# Reading a nanobody interface on a DUF2188 protein

The surface this nanobody covers belongs to a DUF2188 domain-containing protein from Actinomycetes. It includes an exposed strand with its flanking loops, a nearby arginine, and a largely nonpolar patch where strands meet a helix. Every structure and every effect on binding described here is computed, and none has been tested by experiment.

Target sequence: MRGDIETYFEDGRWKNRVEGNDQASSTHLNKEEASADGREMAIVHAVDHITRNRDGTISEHDVYPRGRDPHTGGGVTRAHRR

Starting nanobody: QVQLQESGGGLVQAGGSLRLSCAVSGSISSINIMDWYRQAPGKQRELVASLNRGGSTNYADSVKGRFTITRDNAKNTVYLQMNSLKPEDTAVYYCHAISKGPSWWLPQKEYWGQGTQVTVSS

Predicted starting complex, target first:
């Protein structure tokens, strides 16, 4: 099952996971490296990339493939828009 | 699978230096981070130094300017150079590795060495 990629802070370290999983897929020295790795995974798998602040609130939400407006590309099917 | 073997611990006078080694074998290409941790008697294990694949490093505040983590790719060995040692640096030092899972949806894996004792006397 594939889901969006989440970059987050836990136990003093920046990590990536598939949204909904308990365990991290990767751990990084800083937010910038974690976010870059998470973005790359999201691009390759054509899923959203969510970066969270230390307090868990969303810092950034990127949609892939690049260039998509979230409002135009959100559905499972794109047929028959208006 | 990754195996880690520490060496280089021992007894040293305050103000002295030691270099710890962590020999790495197994699935080395998957390792994202190498760490040194330490645990003093009666205390929680604490992160001391970290090194990523790209060569960036982080250090605990208590060791900044005194400890240096480095890597020798030819020998698959990570080092912790410890200078200006203090009695409070006395601990068992552990090498630790984090590897990415084989696929982006699979969990990372963590590996620990057996530890090497460092004792700093006044």
């Amino acid at each position: 099952m594939r889901g969006d990629i989440e970059t987050y802070f836990e136990d003093g370290r920046w990590k990536n996971r598939v949204e909904g999983n308990d365990q991290a897929s990767s751990t990084h020295l800083n937010k910038e490296e974690a976010s870059a790795d998470g973005r790359e995974m999201a691009i390759v798998h054509a899923v959203d990339h969510i970066t969270r602040n230390r307090d868990g609130t969303i810092s950034e939400h990127d949609v892939y493939p690049r260039g998509r407006d979230p409002h135009t590309g959100g559905g499972v099917t794109r047929a028959h828009r208006r | 699978q990754v195996q880690l073997q520490e060496s280089g611990g021992g007894l040293v006078q305050a103000g002295g230096s030691l270099r710890l080694s962590c020999a790495v074998s197994g699935s080395i290409s998957s390792i994202n981070i190498m760490d040194w941790y330490r645990q003093a008697p009666g205390k929680q294990r604490e992160l001391v130094a970290s090194l990523n694949r790209g060569g960036s490093t982080n250090y605990a505040d208590s060791v900044k300017g005194r400890f240096t983590i480095t890597r020798d790719n030819a020998k698959n060995t990570v080092y912790l150079q410890m200078n200006s040692l203090k009695p409070e640096d006395t601990a068992v030092y552990y090498c630790h590795a984090i590897s990415k899972g084989p696929s982006w949806w699979l969990p990372q894996k963590e590996y620990w060495g057996q530890g090497t004792q460092v004792t700093v006397s006044s």

Residues are numbered sequentially along each chain, without an antibody numbering scheme. All swaps are in the binder, whose three binding loops are CDR1, CDR2 and CDR3. Each variant is made from and compared with the running best, initially the starting nanobody.

## 1. What happens when K100L and Q108L put two leucines in CDR3?

The result is a large predicted loss. Binder K100 packs on target S26 and forms a salt bridge with target D37, while binder Q108 lies along target A24, S25 and S26 and hydrogen-bonds to A24 and T27. Leucine side chains offer neither charge nor hydrogen bonds, and the variant has no reliable modeled pose. Either swap could be responsible.

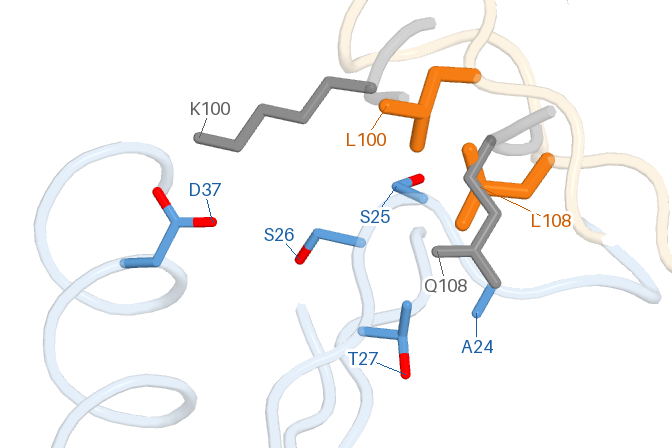
Q108L and K100L with target A24 to T27 and D37; in close-ups, old side chains are gray, new ones orange and target residues blue. Dashes in these pictures mark polar contacts in a single prediction; the text goes by what most predictions agree on, which may be fewer bonds.

## 2. How do I98L and W105M fare in CDR3?

Predicted binding is essentially unchanged, so the starting design stays. Binder L98 rests against target T27 as isoleucine did. Binder M105 keeps the backbone hydrogen bond to target N21 and adds packing on target M1, while binder S56 picks up a bond to target N30. The extra contacts bring no evident advantage.

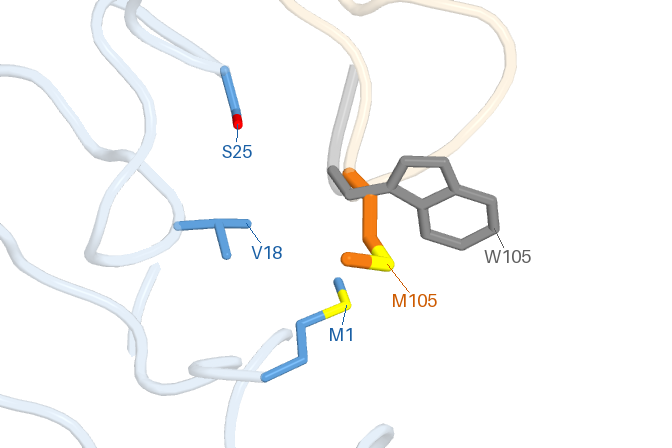
W105M with target M1, V18 and S25.

## 3. What does W105L do alone?

The prediction hardly moves. Binder L105 only grazes target V18 and N21, and the backbone bond to N21 is gone. Neither that bond nor the large tryptophan ring appears essential here.

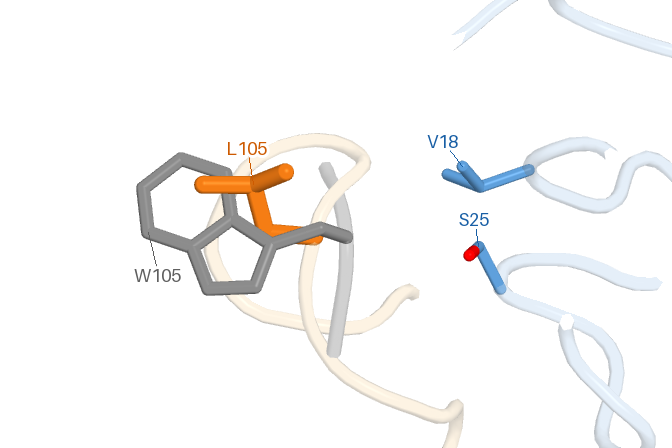
W105L with target V18 and S25.

## 4. What follows from S50Q and T57V in CDR2?

A large predicted loss follows, with no dependable pose to inspect. Binder S50 hydrogen-bonds to target R13, whereas binder T57 merely brushes target L29. The longer glutamine may not fit where serine does, though the two swaps cannot be separated.

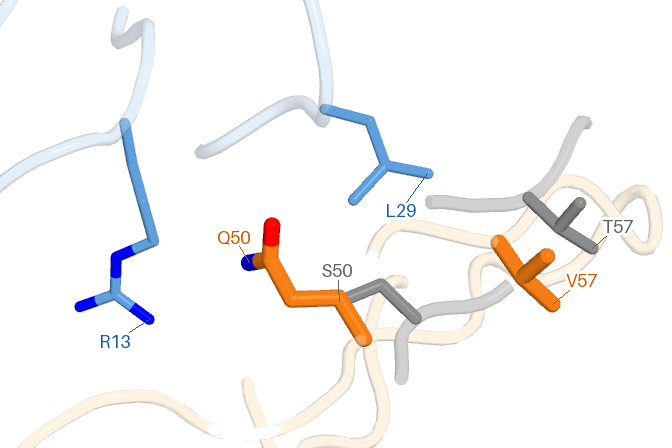
S50Q and T57V with target R13 and L29.

## 5. How does the design respond to I33L and K100E?

It makes a predicted gain, and this variant becomes the running best. In CDR1, binder L33 keeps isoleucine's packing on target T27 and L29 but leaves H28. Binder E100 gives up the salt bridge to target D37 and has no lasting contact. Meanwhile, framework residue Y37 of the binder gains a hydrogen bond to target R13.

Neither swap can take sole credit, but the salt bridge looks dispensable, which casts more suspicion on Q108L in variant 1.

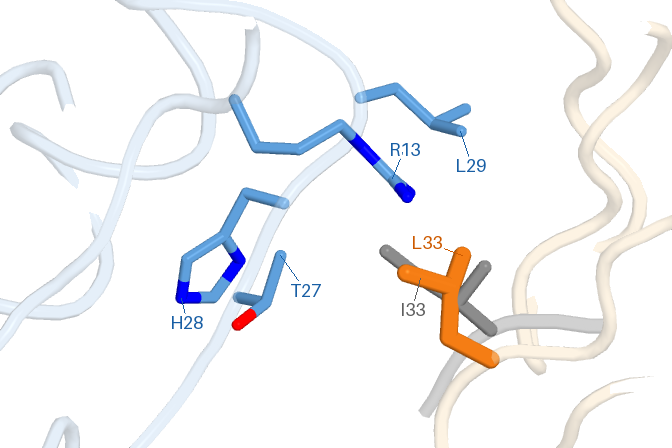
I33L with target R13, T27, H28 and L29.

## 6. What comes of pairing L33F with W105M?

This pair brings a predicted loss. Binder F33 adds target H28 to its contacts, binder M105 trades target M1 for V18 and H45, and the binder's framework reaches target D11. However, binder N52 and N58 lose their hold on target L29, and N52 its bond to target E33. Since W105M was tolerated in variant 2, the bulky phenylalanine is the likelier cause, perhaps by nudging CDR2 away.

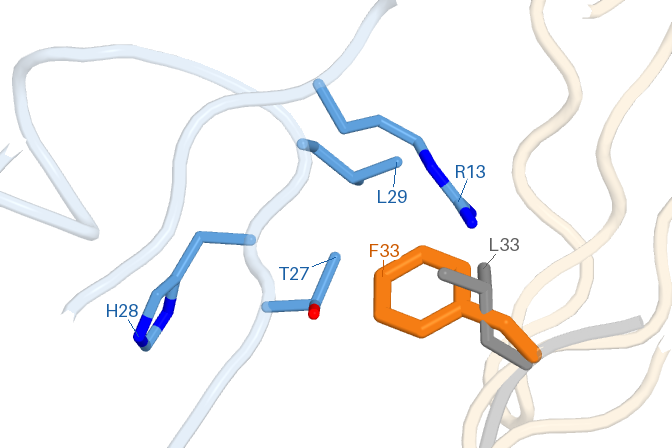
L33F with target R13, T27, H28 and L29, the old binder laid onto the new pose.

## 7. Where do W105F and Q108R lead?

They lead to a large predicted loss and an uncertain pose. Binder W105, which touches target M1 in the running best, has already proved replaceable. That points toward Q108R: a longer, positively charged arginine may be unable to reproduce glutamine's fit along target A24 to T27.

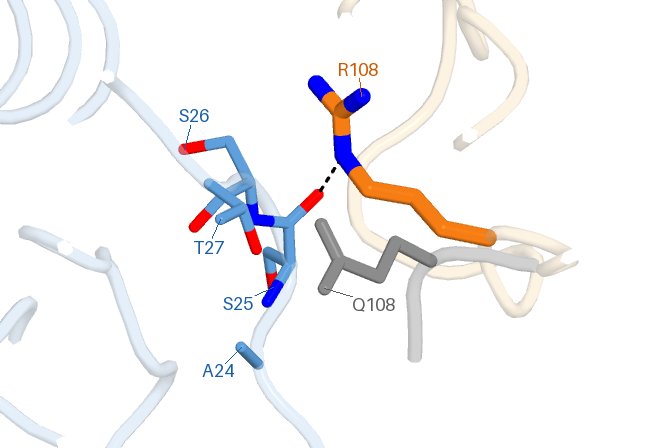
Q108R with target A24, S25, S26 and T27.

## 8. What is the effect of W104Y in CDR3?

This single swap yields a predicted gain and is carried forward. Like tryptophan, binder Y104 packs on target I5, V18, M41 and H45 and bonds through its backbone to target S25. It loses contact with target R2 in this model but adds a hydrogen bond to the backbone of target G3, and binder E100 settles against target S26. Tyrosine probably suits the site because its ring covers the nonpolar patch while its hydroxyl finds a polar partner.

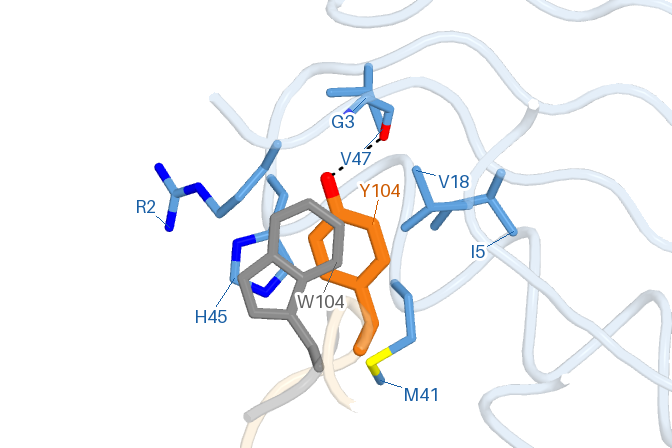
W104Y with target R2, G3, I5, V18, M41, H45 and V47.

## 9. What do M34I and G54Y change?

Predicted binding stays level, and neither swap is kept. Binder positions 34 in CDR1 and 54 in CDR2 make no sustained contact with the target before or after. A hydrogen bond from binder N32 to the backbone of target T27 appears without apparent benefit.

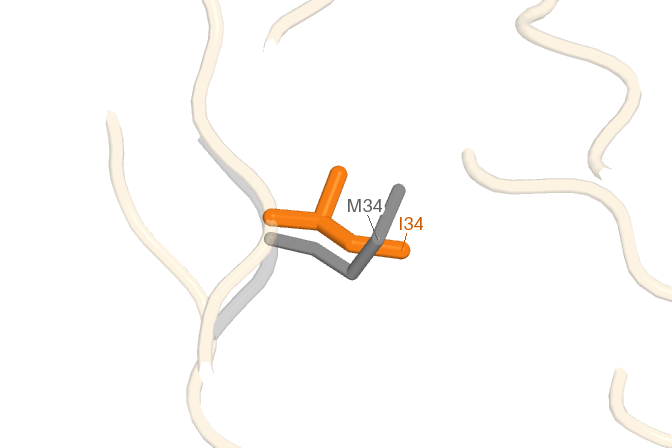
Close-up of M34I, with no target residue near enough to draw.

## 10. How does Y104W work alongside Q108E?

The combination gives a predicted loss. Binder E108 retains all of glutamine's contacts. Binder W104 keeps target I5 and M41 but leaves G3, V18 and H45 for N16 and D37, as binder W105 moves onto the patch. Binder S50 also loses its bond to target R13. Undoing the tyrosine swap could explain the result, although a cost from glutamate's charge cannot be excluded.

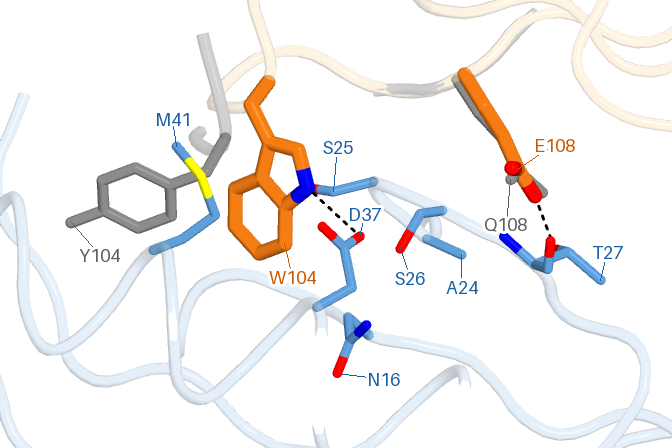
Y104W and Q108E with target N16, A24 to T27, D37 and M41.

## 11. What do S50Y and S56A do in CDR2?

They produce a large predicted loss. Binder Y50 abandons target R13 to pack on target L29 and bond to its backbone, while binder N58 loses its own bond to that backbone. Position 56 of the binder is only in glancing contact either way. Together with variant 4, this suggests that position 50 needs a small side chain, though neither variant changes it alone.

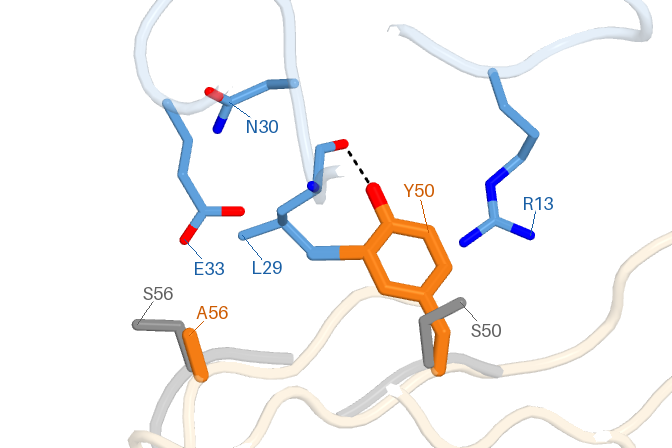
S50Y and S56A with target R13, L29, N30 and E33.

## 12. Does G54Y matter by itself?

It makes no appreciable difference to the prediction. Neither glycine nor tyrosine at this CDR2 position engages the target consistently, so the added ring seems to have nothing to pack against.

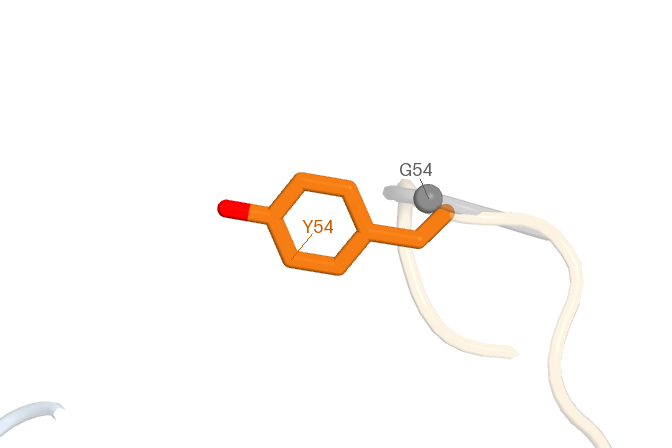
Close-up of G54Y, with no target residue within drawing range.

## 13. What happens with L33G and S56I?

The predicted loss is large, and the model finds no convincing pose. Glycine removes the binder side chain that rests on target T27 and L29 and may loosen CDR1. Isoleucine adds branched bulk at the edge of the interface, near target L29 and E33. The missing leucine is a plausible cause, but both swaps may contribute.

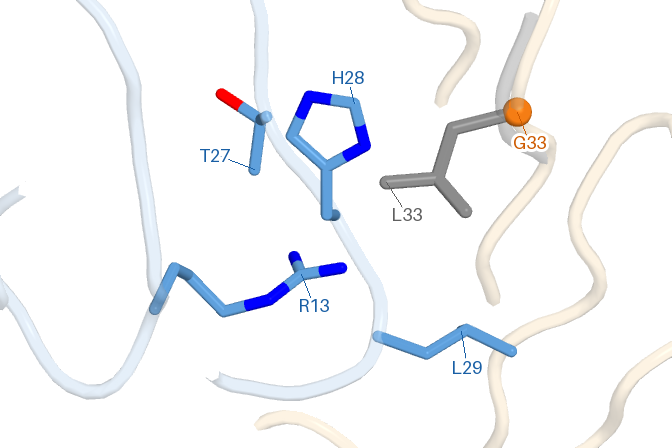
L33G with target R13, T27, H28 and L29, the variant laid onto the earlier design's pose.

## 14. How do D35N and W105D play out?

Together they cause a large predicted loss. In CDR1, binder D35's salt bridge with target R13 becomes a neutral hydrogen bond, and binder Y37 loses its bond to the same arginine. Binder D105 exchanges packing on target R2 for a backbone bond to target N21. Weaker pairing with R13 may be the problem, as may a charge placed beside the nonpolar patch.

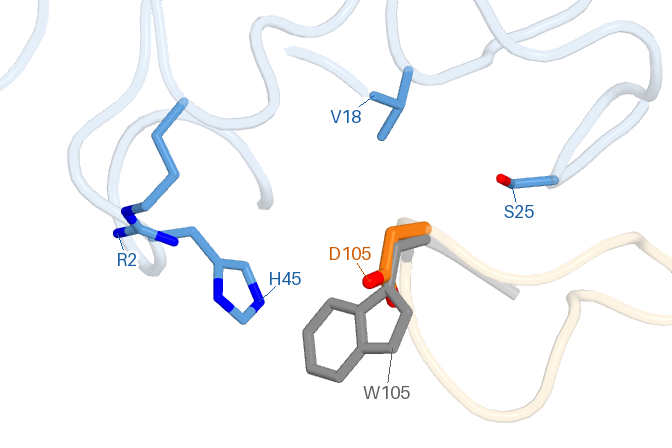
W105D with target R2, V18, S25 and H45.

## 15. What do S103D and L106T bring to CDR3?

They bring a predicted gain, and both join the running best. Binder position 103 has no persistent target contact as serine or aspartate, and binder T106 makes the same backbone bond to target S25 as leucine. The contacts do not explain the gain. These polar side chains might favor the loop's bound shape, but that is conjecture.

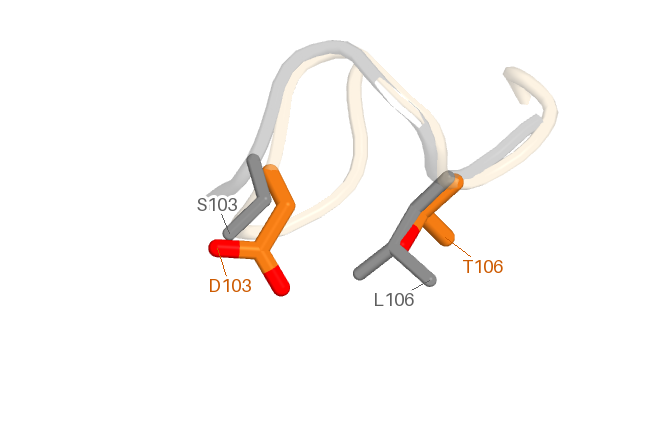
Close-up of L106T and S103D, with no target residue close enough to show.

## 16. What does T57K do in CDR2?

It leaves predicted binding about where it was and is not kept. Binder K57, like threonine, only skims target L29, and its charge finds no target partner. This tolerance fits S50Q being the more disruptive swap in variant 4.

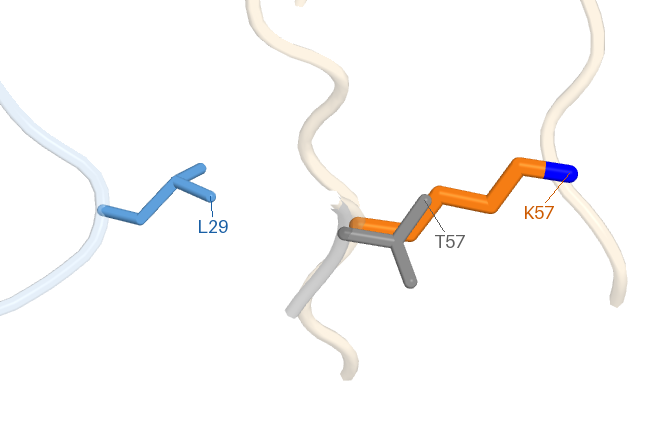
T57K with target L29.

## 17. What results from S56D and Y104R?

A large predicted loss results. Binder D56 puts negative charge close to target E33, which loses its bond to binder N52. Binder R104 forms a salt bridge with target D37 and still touches M41, but gives up tyrosine's other contacts, leaving binder W105 to cover target I5, V18 and H45. Repulsion and poorer packing probably outweigh the new salt bridge.

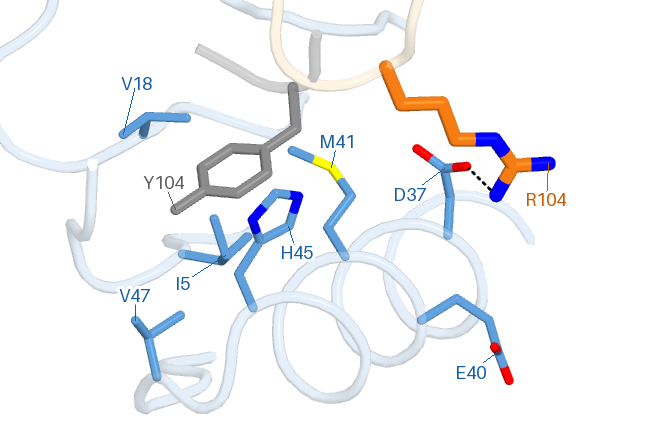
Y104R with target I5, V18, D37, E40, M41, H45 and V47.

## 18. How do L51P and Y104I affect the design?

The pair amounts to a large predicted loss. Binder I104 still packs on target I5 and M41, but misses V18, H45 and the bond to G3. Binder P51 loses leucine's faint contact with target L29 and may distort the CDR2 backbone. The pose shifts, and binder N52 and N58 lose their bonds to target E33 and L29. Either swap could drive this.

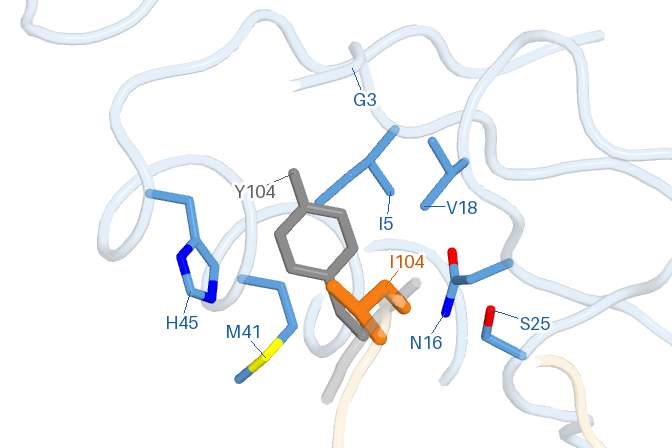
Y104I with target G3, I5, N16, V18, S25, M41 and H45.

## 19. What does Y104D do on its own?

This one swap causes a large predicted loss. Binder D104 keeps contact with target S25, M41 and H45, and even hydrogen-bonds to H45, but loses R2, G3, I5 and V18. The bond between binder S50 and target R13 also disappears. A short, charged side chain seems a poor substitute for a ring on this largely nonpolar surface.

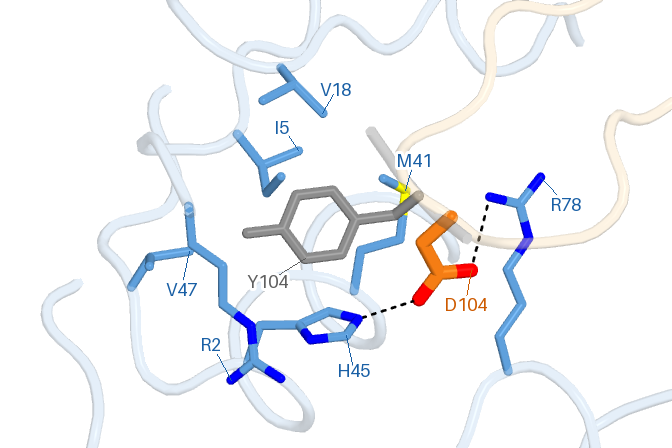
Y104D with target R2, I5, V18, M41, H45, V47 and R78.

## The best design and what this target wants

Variant 15 is the best overall, carrying I33L, K100E, S103D, W104Y and L106T. It has a confidently modeled interface and shows a large predicted gain over the start.

Final nanobody: QVQLQESGGGLVQAGGSLRLSCAVSGSISSINLMDWYRQAPGKQRELVASLNRGGSTNYADSVKGRFTITRDNAKNTVYLQMNSLKPEDTAVYYCHAISEGPDYWTPQKEYWGQGTQVTVSS

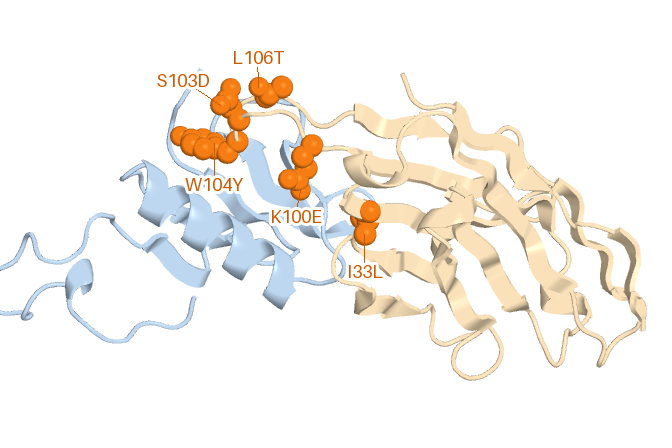
The whole final complex, with the target pale blue, the binder pale orange and side chains that differ from the start as orange spheres.

The predictions most clearly favor tyrosine at binder position 104, covering target I5, V18, M41 and H45 and bonding to the backbone of G3. Nearby, they favor keeping binder Q108, which follows target A24 to T27 while the backbones of binder residues 104 and 106 bond to target S25.

Around target R13, the favored arrangement is an acidic binder D35, supported by the hydroxyls of Y37 and a small S50, with L47 packed alongside. Target T27 appears to suit medium-sized aliphatic side chains at binder positions 33 and 98, while binder N52 and N58 supply hydrogen bonds to target E33 and the L29 backbone. These preferences are less certain, since they rest on paired swaps or contacts alone.

The predictions argue against aspartate at binder position 104 and, more tentatively, against arginine or isoleucine there, glycine or phenylalanine at 33, bulk at 50, proline at 51, an acid at 56, and leucine or arginine at 108. Binder positions 34, 54 and 57 tolerate some change, as does 105 among nonpolar residues, and a salt bridge to target D37 appears unnecessary.